Researcher: This site on a DUF86 domain-containing protein from Thermocrinis mixes greasy helical surface with acidic side chains, so a binder has to cover the one while accommodating the other. We start from a 66-residue minibinder.

Target: MSKKRKDWRLYLLDMLECIKRIENYVEGLSYEQFLMDDKTKDAVVRNIEIIGEAARNIPKEIQTRYSHIPWAEIISTRHVIAHDYFDLDYEIIWSIIVQDIPVLKRELELILKEINNQPSFDL

Starting binder: EISAAAANSPFAPLILEMYEYYRPRYLRRQREGGGDEEEELEDAIYLELREVAEAIQAARARQAQQ

Co-folded model of the target and the binder:
Amino acid sequence: MSKKRKDWRLYLLDMLECIKRIENYVEGLSYEQFLMDDKTKDAVVRNIEIIGEAARNIPKEIQTRYSHIPWAEIISTRHVIAHDYFDLDYEIIWSIIVQDIPVLKRELELILKEINNQPSFDL
Amino acid sequence: EISAAAANSPFAPLILEMYEYYRPRYLRRQREGGGDEEEELEDAIYLELREVAEAIQAARARQAQQ
Repeated sequence: MSKKRKDWRLYLLDMLECIKRIENYVEGLSYEQFLMDDKTKDAVVRNIEIIGEAARNIPKEIQTRYSHIPWAEIISTRHVIAHDYFDLDYEIIWSIIVQDIPVLKRELELILKEINNQPSFDL
Repeated sequence: EISAAAANSPFAPLILEMYEYYRPRYLRRQREGGGDEEEELEDAIYLELREVAEAIQAARARQAQQ
């Protein structure tokens, strides 16, 4: 078996899966309910961290092609979570959930549609 | 480097907060010299965060001059 993942498209799918999990976890919650729900906060934060780790494996060419996505910020967010877990600003985390996650989901889905229509993207 | 849309993402405040948290620690270590393996890792993290934070600030400064 080659290295864990040679096909960067699998990392896009990982990002989308984590996004869908976050959406499921927070469905129907207000910010106040989220803030009082330590289990959901932990689950959301873990999935944001995984999104950052997966995004780090997306080729720079792809990141440049889709430069309106905040790749550098998303990737570096993994450090915030890994090293400041007990001091996280959940107001900012909530803003990411409500404002950025739906946009990121749509953008990643558009990337997948584009690469499925252009099989010249290498695996 | 980064677009205006990316610089205004809700991810950006999270990065900027962490950059400001680590900055005085990094500067103190530079003055005192040395550091163990964990502090070297923190310095590497800070340098990555600094690069991203500076890109965010530069993109926002360009917007403010419009």

Modeller: All the structures are computed, and each verdict on binding is derived from them, not measured. The binder's second helix lays Phe11 and Leu14 against target Ile74, Thr77, Val80, Ile92 and Ile96, while its third brings Glu48 to target Arg78. The best design so far is our baseline.

Researcher: Is the Asp36Ser variant a stronger or weaker binder than the start?

Modeller: Stronger, by prediction, so it becomes the baseline. Neither side chain at this loop position keeps any contact with the target, so the interface offers no clear explanation.

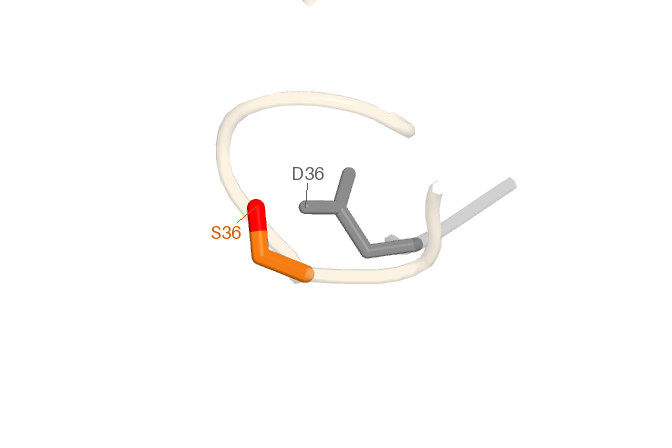
Asp36Ser, with no target residue nearby; close-ups show old side chains in gray, new ones in orange and target residues in blue. Throughout, dashed lines are the polar contacts of just the one model drawn; the description keeps to bonds found in a majority of the models.

Researcher: Does Leu14Thr reduce affinity?

Modeller: Yes, predicted affinity falls sharply, and no reliable binding arrangement emerges. Leu14 nestles among target Thr77, Val80, Ile93 and Ile96. Threonine is probably too short and polar to fill that hydrophobic patch.

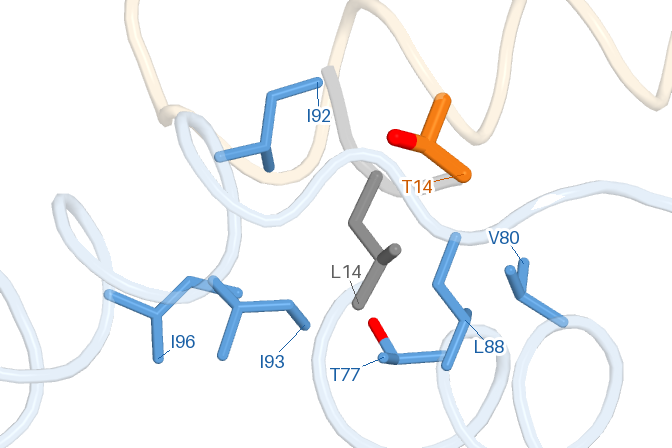
Leu14Thr beside target Thr77, Val80, Ile93 and Ile96.

Researcher: How would Pro10Asn change the interaction?

Modeller: It is expected to strengthen it, and the swap stays. Near the start of the second helix, proline merely rests against target Gln99 and Asp100. Asparagine hydrogen-bonds to both and touches target Ser95 and Ile96. Its backbone NH, which proline lacks, also bonds to Asp100, though binder Phe11 gives up its own backbone bond there. Satisfying that acid plausibly drives the gain.

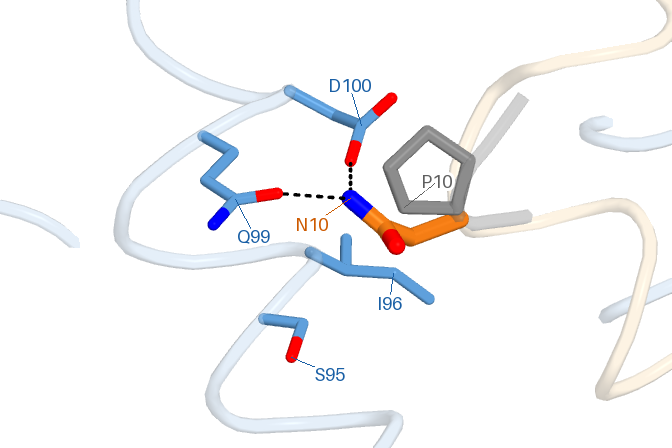
Pro10Asn with target Ser95, Ile96, Gln99 and Asp100.

Researcher: Would Asn10Ala+Phe11Tyr+Met18Lys+Ile56Pro hurt the binder's grip?

Modeller: Yes, modelled binding weakens greatly. Ala10 forfeits the side-chain hydrogen bonds, Tyr11 loses target Pro70, and Pro56, a likely helix breaker, only grazes target Glu73. Lys18 gains a salt bridge to target Asp87 but leaves His79. No single swap can be blamed.

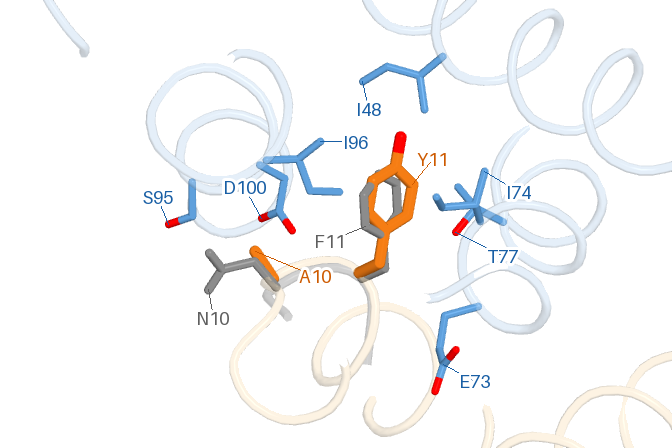
Phe11Tyr and Asn10Ala near target Ile74, Thr77, Ile96 and Asp100.

Researcher: Is Leu27Glu stronger or weaker?

Modeller: Neither; it is predicted to be about on par, so the baseline stands. This second-helix position stays clear of the target with either residue.

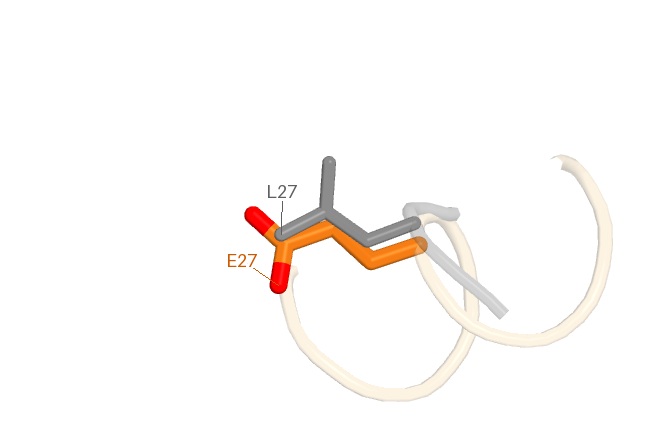
Leu27Glu, with no target residue close enough to draw.

Researcher: Does Phe11Met lower affinity?

Modeller: Yes, computed affinity drops steeply. The ring touches target Pro70, Glu73, Ile74, Ile96 and Asp100. Methionine picks up Thr77 but loses Pro70 and Asp100, suggesting that a flexible hydrophobic chain cannot replace a broad, rigid ring here.

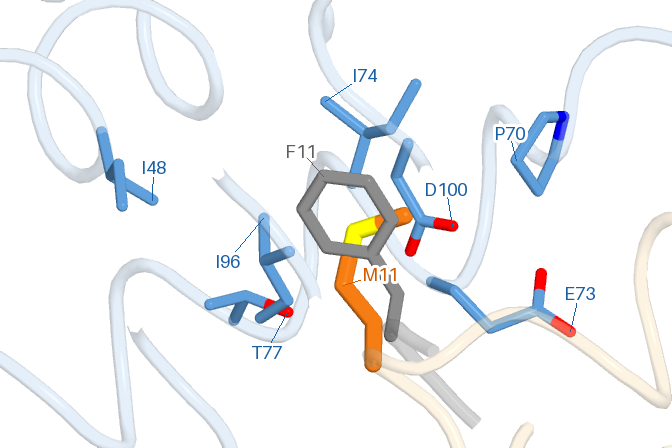
Phe11Met among target Pro70, Ile74, Thr77, Ile96 and Asp100.

Researcher: What would Pro13Ser+Tyr21Arg+Glu38Gln+Glu42Ala do to the interaction?

Modeller: Probably little, the prediction says, and we keep the baseline. Ser13 touches target Ile92 as proline does, and positions 38 and 42 stay off the interface. Arg21 trades tyrosine's contact with target Phe86 for a salt bridge to Asp84, perhaps an even exchange.

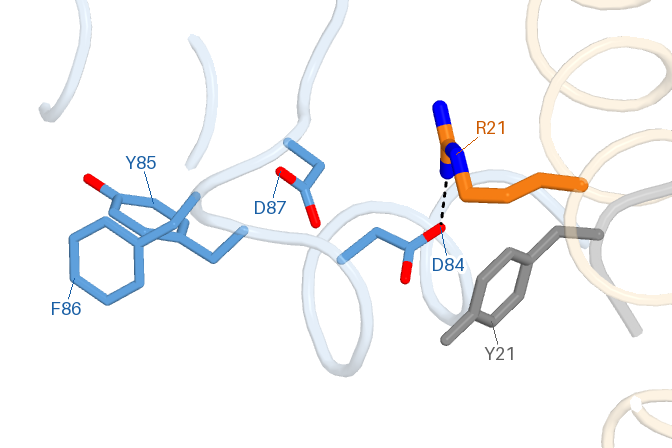
Tyr21Arg near target Asp84 and Phe86.

Researcher: Would Asn10Arg+Glu38Gln+Leu41Ile+Glu48Trp loosen the grip?

Modeller: Yes, badly in the model, which finds no convincing placement. Positions 38 and 41 have no target contacts to lose. Likelier causes are replacing Asn10 and removing Glu48, which pairs with target Arg78 and hydrogen-bonds to Ser76 and His79, but their effects cannot be separated.

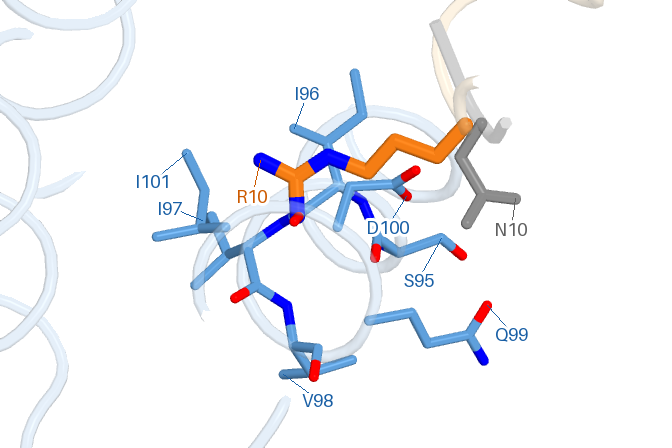
Asn10Arg, overlaid on the baseline's pose, near target Gln99 and Asp100.

Researcher: Does Ser9Thr bind more strongly or more weakly?

Modeller: More strongly, as modelled, and it carries forward. Both loop residues touch target Pro70, while binder Leu14 shifts from target Val80 toward Thr77 and Ile96. The added methyl may help seat the neighbouring helix, though that is only an inference.

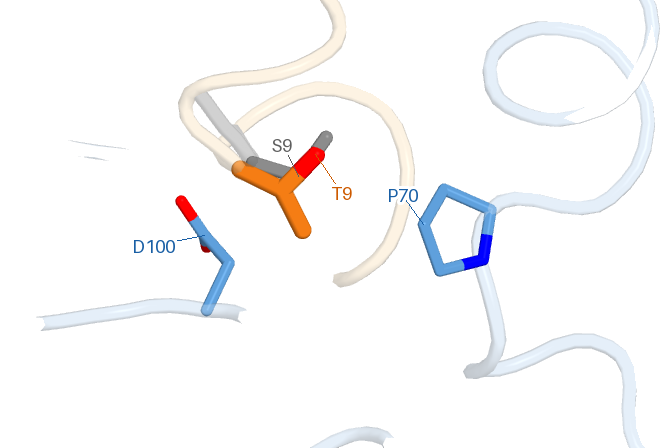
Ser9Thr beside target Pro70 and Asp100.

Researcher: Does Pro13Lys+Glu17Gln+Ala44Ser+Arg60Tyr cost affinity?

Modeller: No, predicted affinity rises, and all these swaps join the baseline. Glu17 sits near the like charge of target Asp89, whereas neutral Gln17 lies against it and keeps touching Ile92. Lys13 also retains Ile92, and positions 44 and 60 remain out of contact. Relief of repulsion is plausible, but the credit belongs to the group.

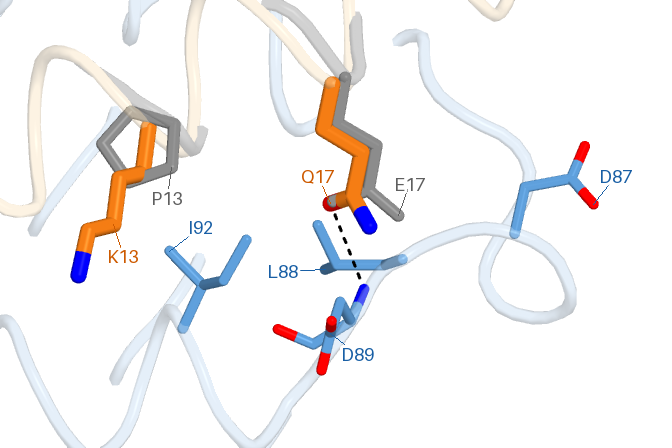
Glu17Gln and Pro13Lys beside target Asp89 and Ile92.

Researcher: How would Ile2Leu affect the interaction?

Modeller: Hardly at all, by prediction, so Ile2 stays. Either isomer leans on target Glu73 from the opening loop, where the branching seems unimportant.

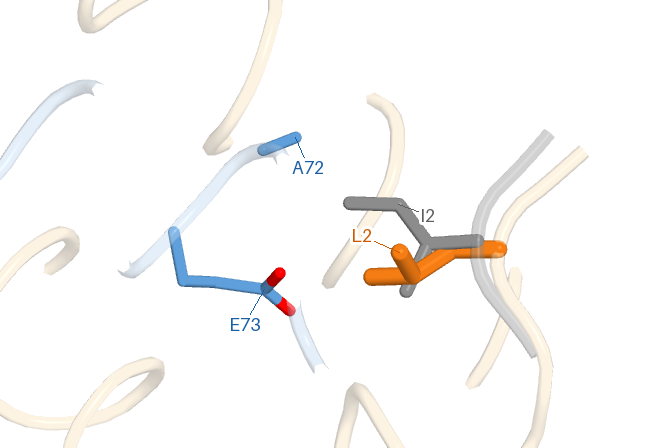
Ile2Leu next to target Ala72 and Glu73.

Researcher: Would Ile2Val+Phe11Pro+Leu14Ile+Glu48Arg harm the grip?

Modeller: Yes, expected binding is far weaker, with no dependable docking. Pro11 removes the ring, Ile14 reshapes the side chain in the hydrophobic patch, and Arg48 would put a positive charge by target Arg78. Any of these could contribute.

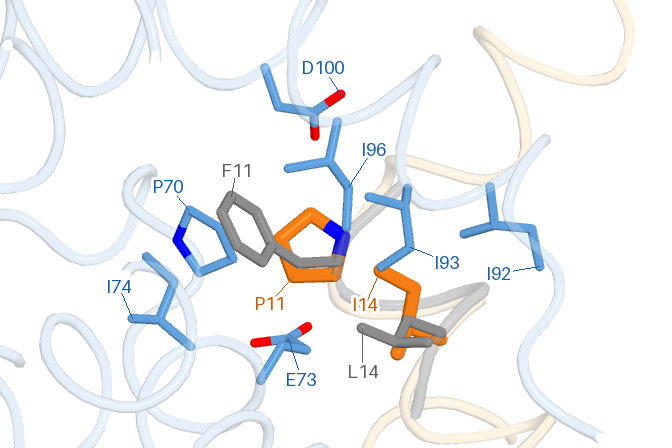
Phe11Pro and Leu14Ile, overlaid on the baseline's pose, near target Pro70, Ile74, Ile93 and Ile96.

Researcher: Is Ala6Val+Gln17Lys+Tyr21Leu+Val52Ser stronger or weaker?

Modeller: Weaker, in the prediction. Lys17 forms a salt bridge with target Asp89, but Ser52 only skims target Ala72 and Glu73, and Leu21 loses a faint touch on Asp84. Val6, in the first helix, adds target His68 to its Pro70 contact, while binder Ile2, Ser3 and Ala5 let go of Glu73, Ser67 and His68. Those losses may outweigh the new charge pair.

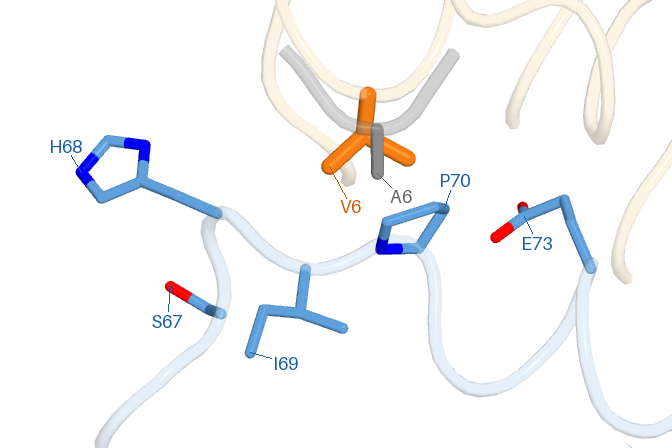
Ala6Val near target Ser67, His68 and Pro70.

Researcher: Does Ala6Tyr reduce affinity?

Modeller: Yes, the computed affinity falls. Tyrosine reaches beyond target Pro70 to Ile69 and Glu73, but binder Ile2, Ser3 and Ala5 again lose their contacts. As this also happens with Val6, bulk here probably displaces the binder's N-terminus.

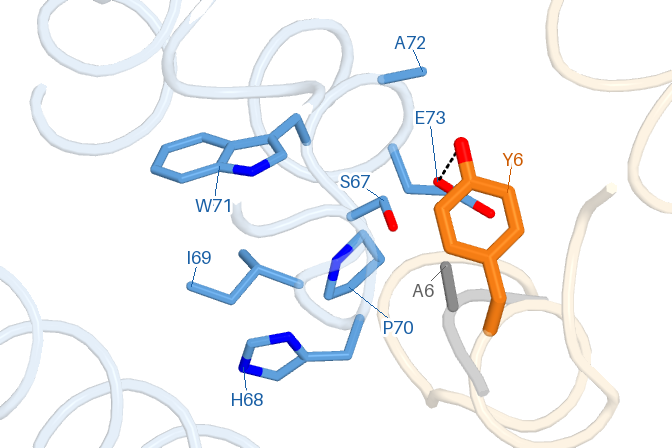
Ala6Tyr beside target Ile69, Pro70 and Glu73.

Researcher: How would Thr9Tyr+Phe11Ser+Gln17Lys+Ile45Asn alter the interaction?

Modeller: It is predicted to weaken it greatly, leaving the bound position uncertain. Losing the Phe11 ring is a natural suspect, given the methionine result. Yet Tyr9 adds bulk by target Pro70, Lys17 adds charge, and Asn45 replaces a hydrophobic contact with target His79, so the cause is unresolved.

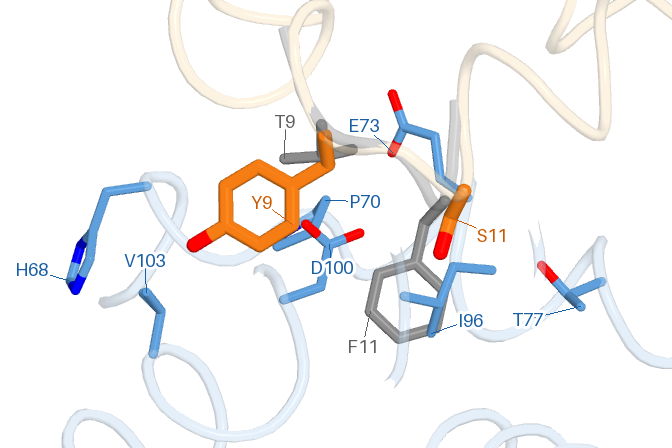
Phe11Ser and Thr9Tyr near target Pro70, Thr77, Ile96 and Asp100.

Researcher: Would Ala12Met+Leu14His+Tyr21Met+Glu48Ser hurt the grip?

Modeller: Yes, severely in the model, and no clear complex results. Ala12 and Tyr21 only brush the target. More probably, polar His14 suits the hydrophobic patch poorly, or Ser48 cannot replace the salt bridge to target Arg78, or both.

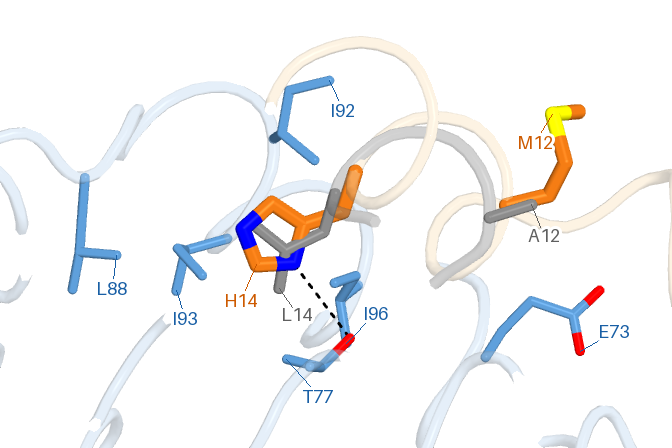
Leu14His and Ala12Met near target Glu73, Thr77, Ile93 and Ile96.

Researcher: Is Val52Tyr stronger or weaker?

Modeller: Much weaker, by prediction. Valine sits on the third helix against target Ala72 and Glu73. Tyrosine keeps Ala72 but trades Glu73 for Ser76, while binder Ser3, Ala5 and Leu14 lose target Ser67, His68 and Ile92. The ring may be too large, nudging the binder out of place.

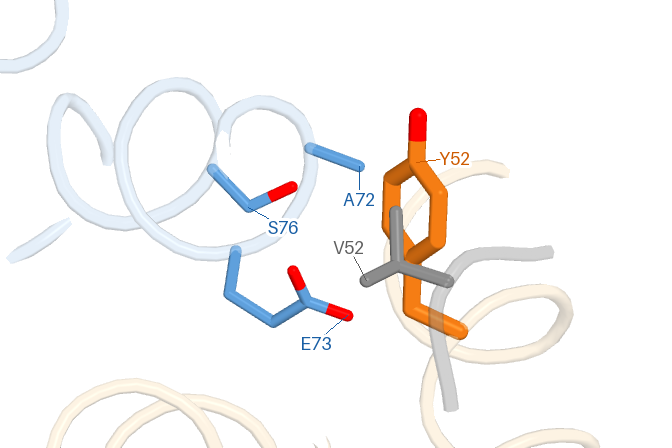
Val52Tyr against target Ala72, Glu73 and Ser76.

Researcher: Which design comes out best?

Modeller: The one carrying Ser9Thr+Pro10Asn+Pro13Lys+Glu17Gln+Asp36Ser+Ala44Ser+Arg60Tyr. It is predicted to bind far better than the start, with a confidently modelled interface.

Final binder: EISAAAANTNFAKLILQMYEYYRPRYLRRQREGGGSEEEELEDSIYLELREVAEAIQAAYARQAQQ

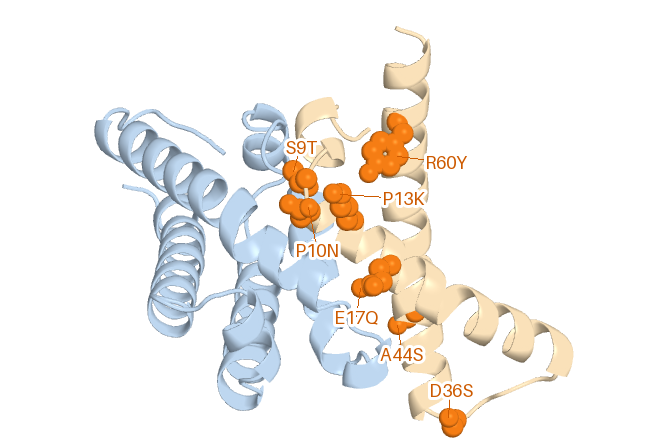
The final complex, with the target pale blue, the binder pale orange and side chains that differ from the start as orange spheres.

Researcher: What does this target want from a binder?

Modeller: The predictions favor a hydrophobic core of Phe11, against target Pro70, Ile74 and Ile96, and Leu14, against Thr77, Ile92 and Ile93, flanked by binder Ile15 and Met18. At its edge they favor Asn10, donating hydrogen bonds to target Gln99 and Asp100, and Thr9 beside Pro70. Neutral Gln17 near target Asp89 and acidic Glu48 opposite Arg78 also look suitable, although both change only alongside other swaps. Compact side chains are preferred at binder Ala6 and Val52. The predictions argue against bulk at those positions, losing the ring at 11, a polar residue at 14, and counting on a new peripheral salt bridge to make up for lost packing.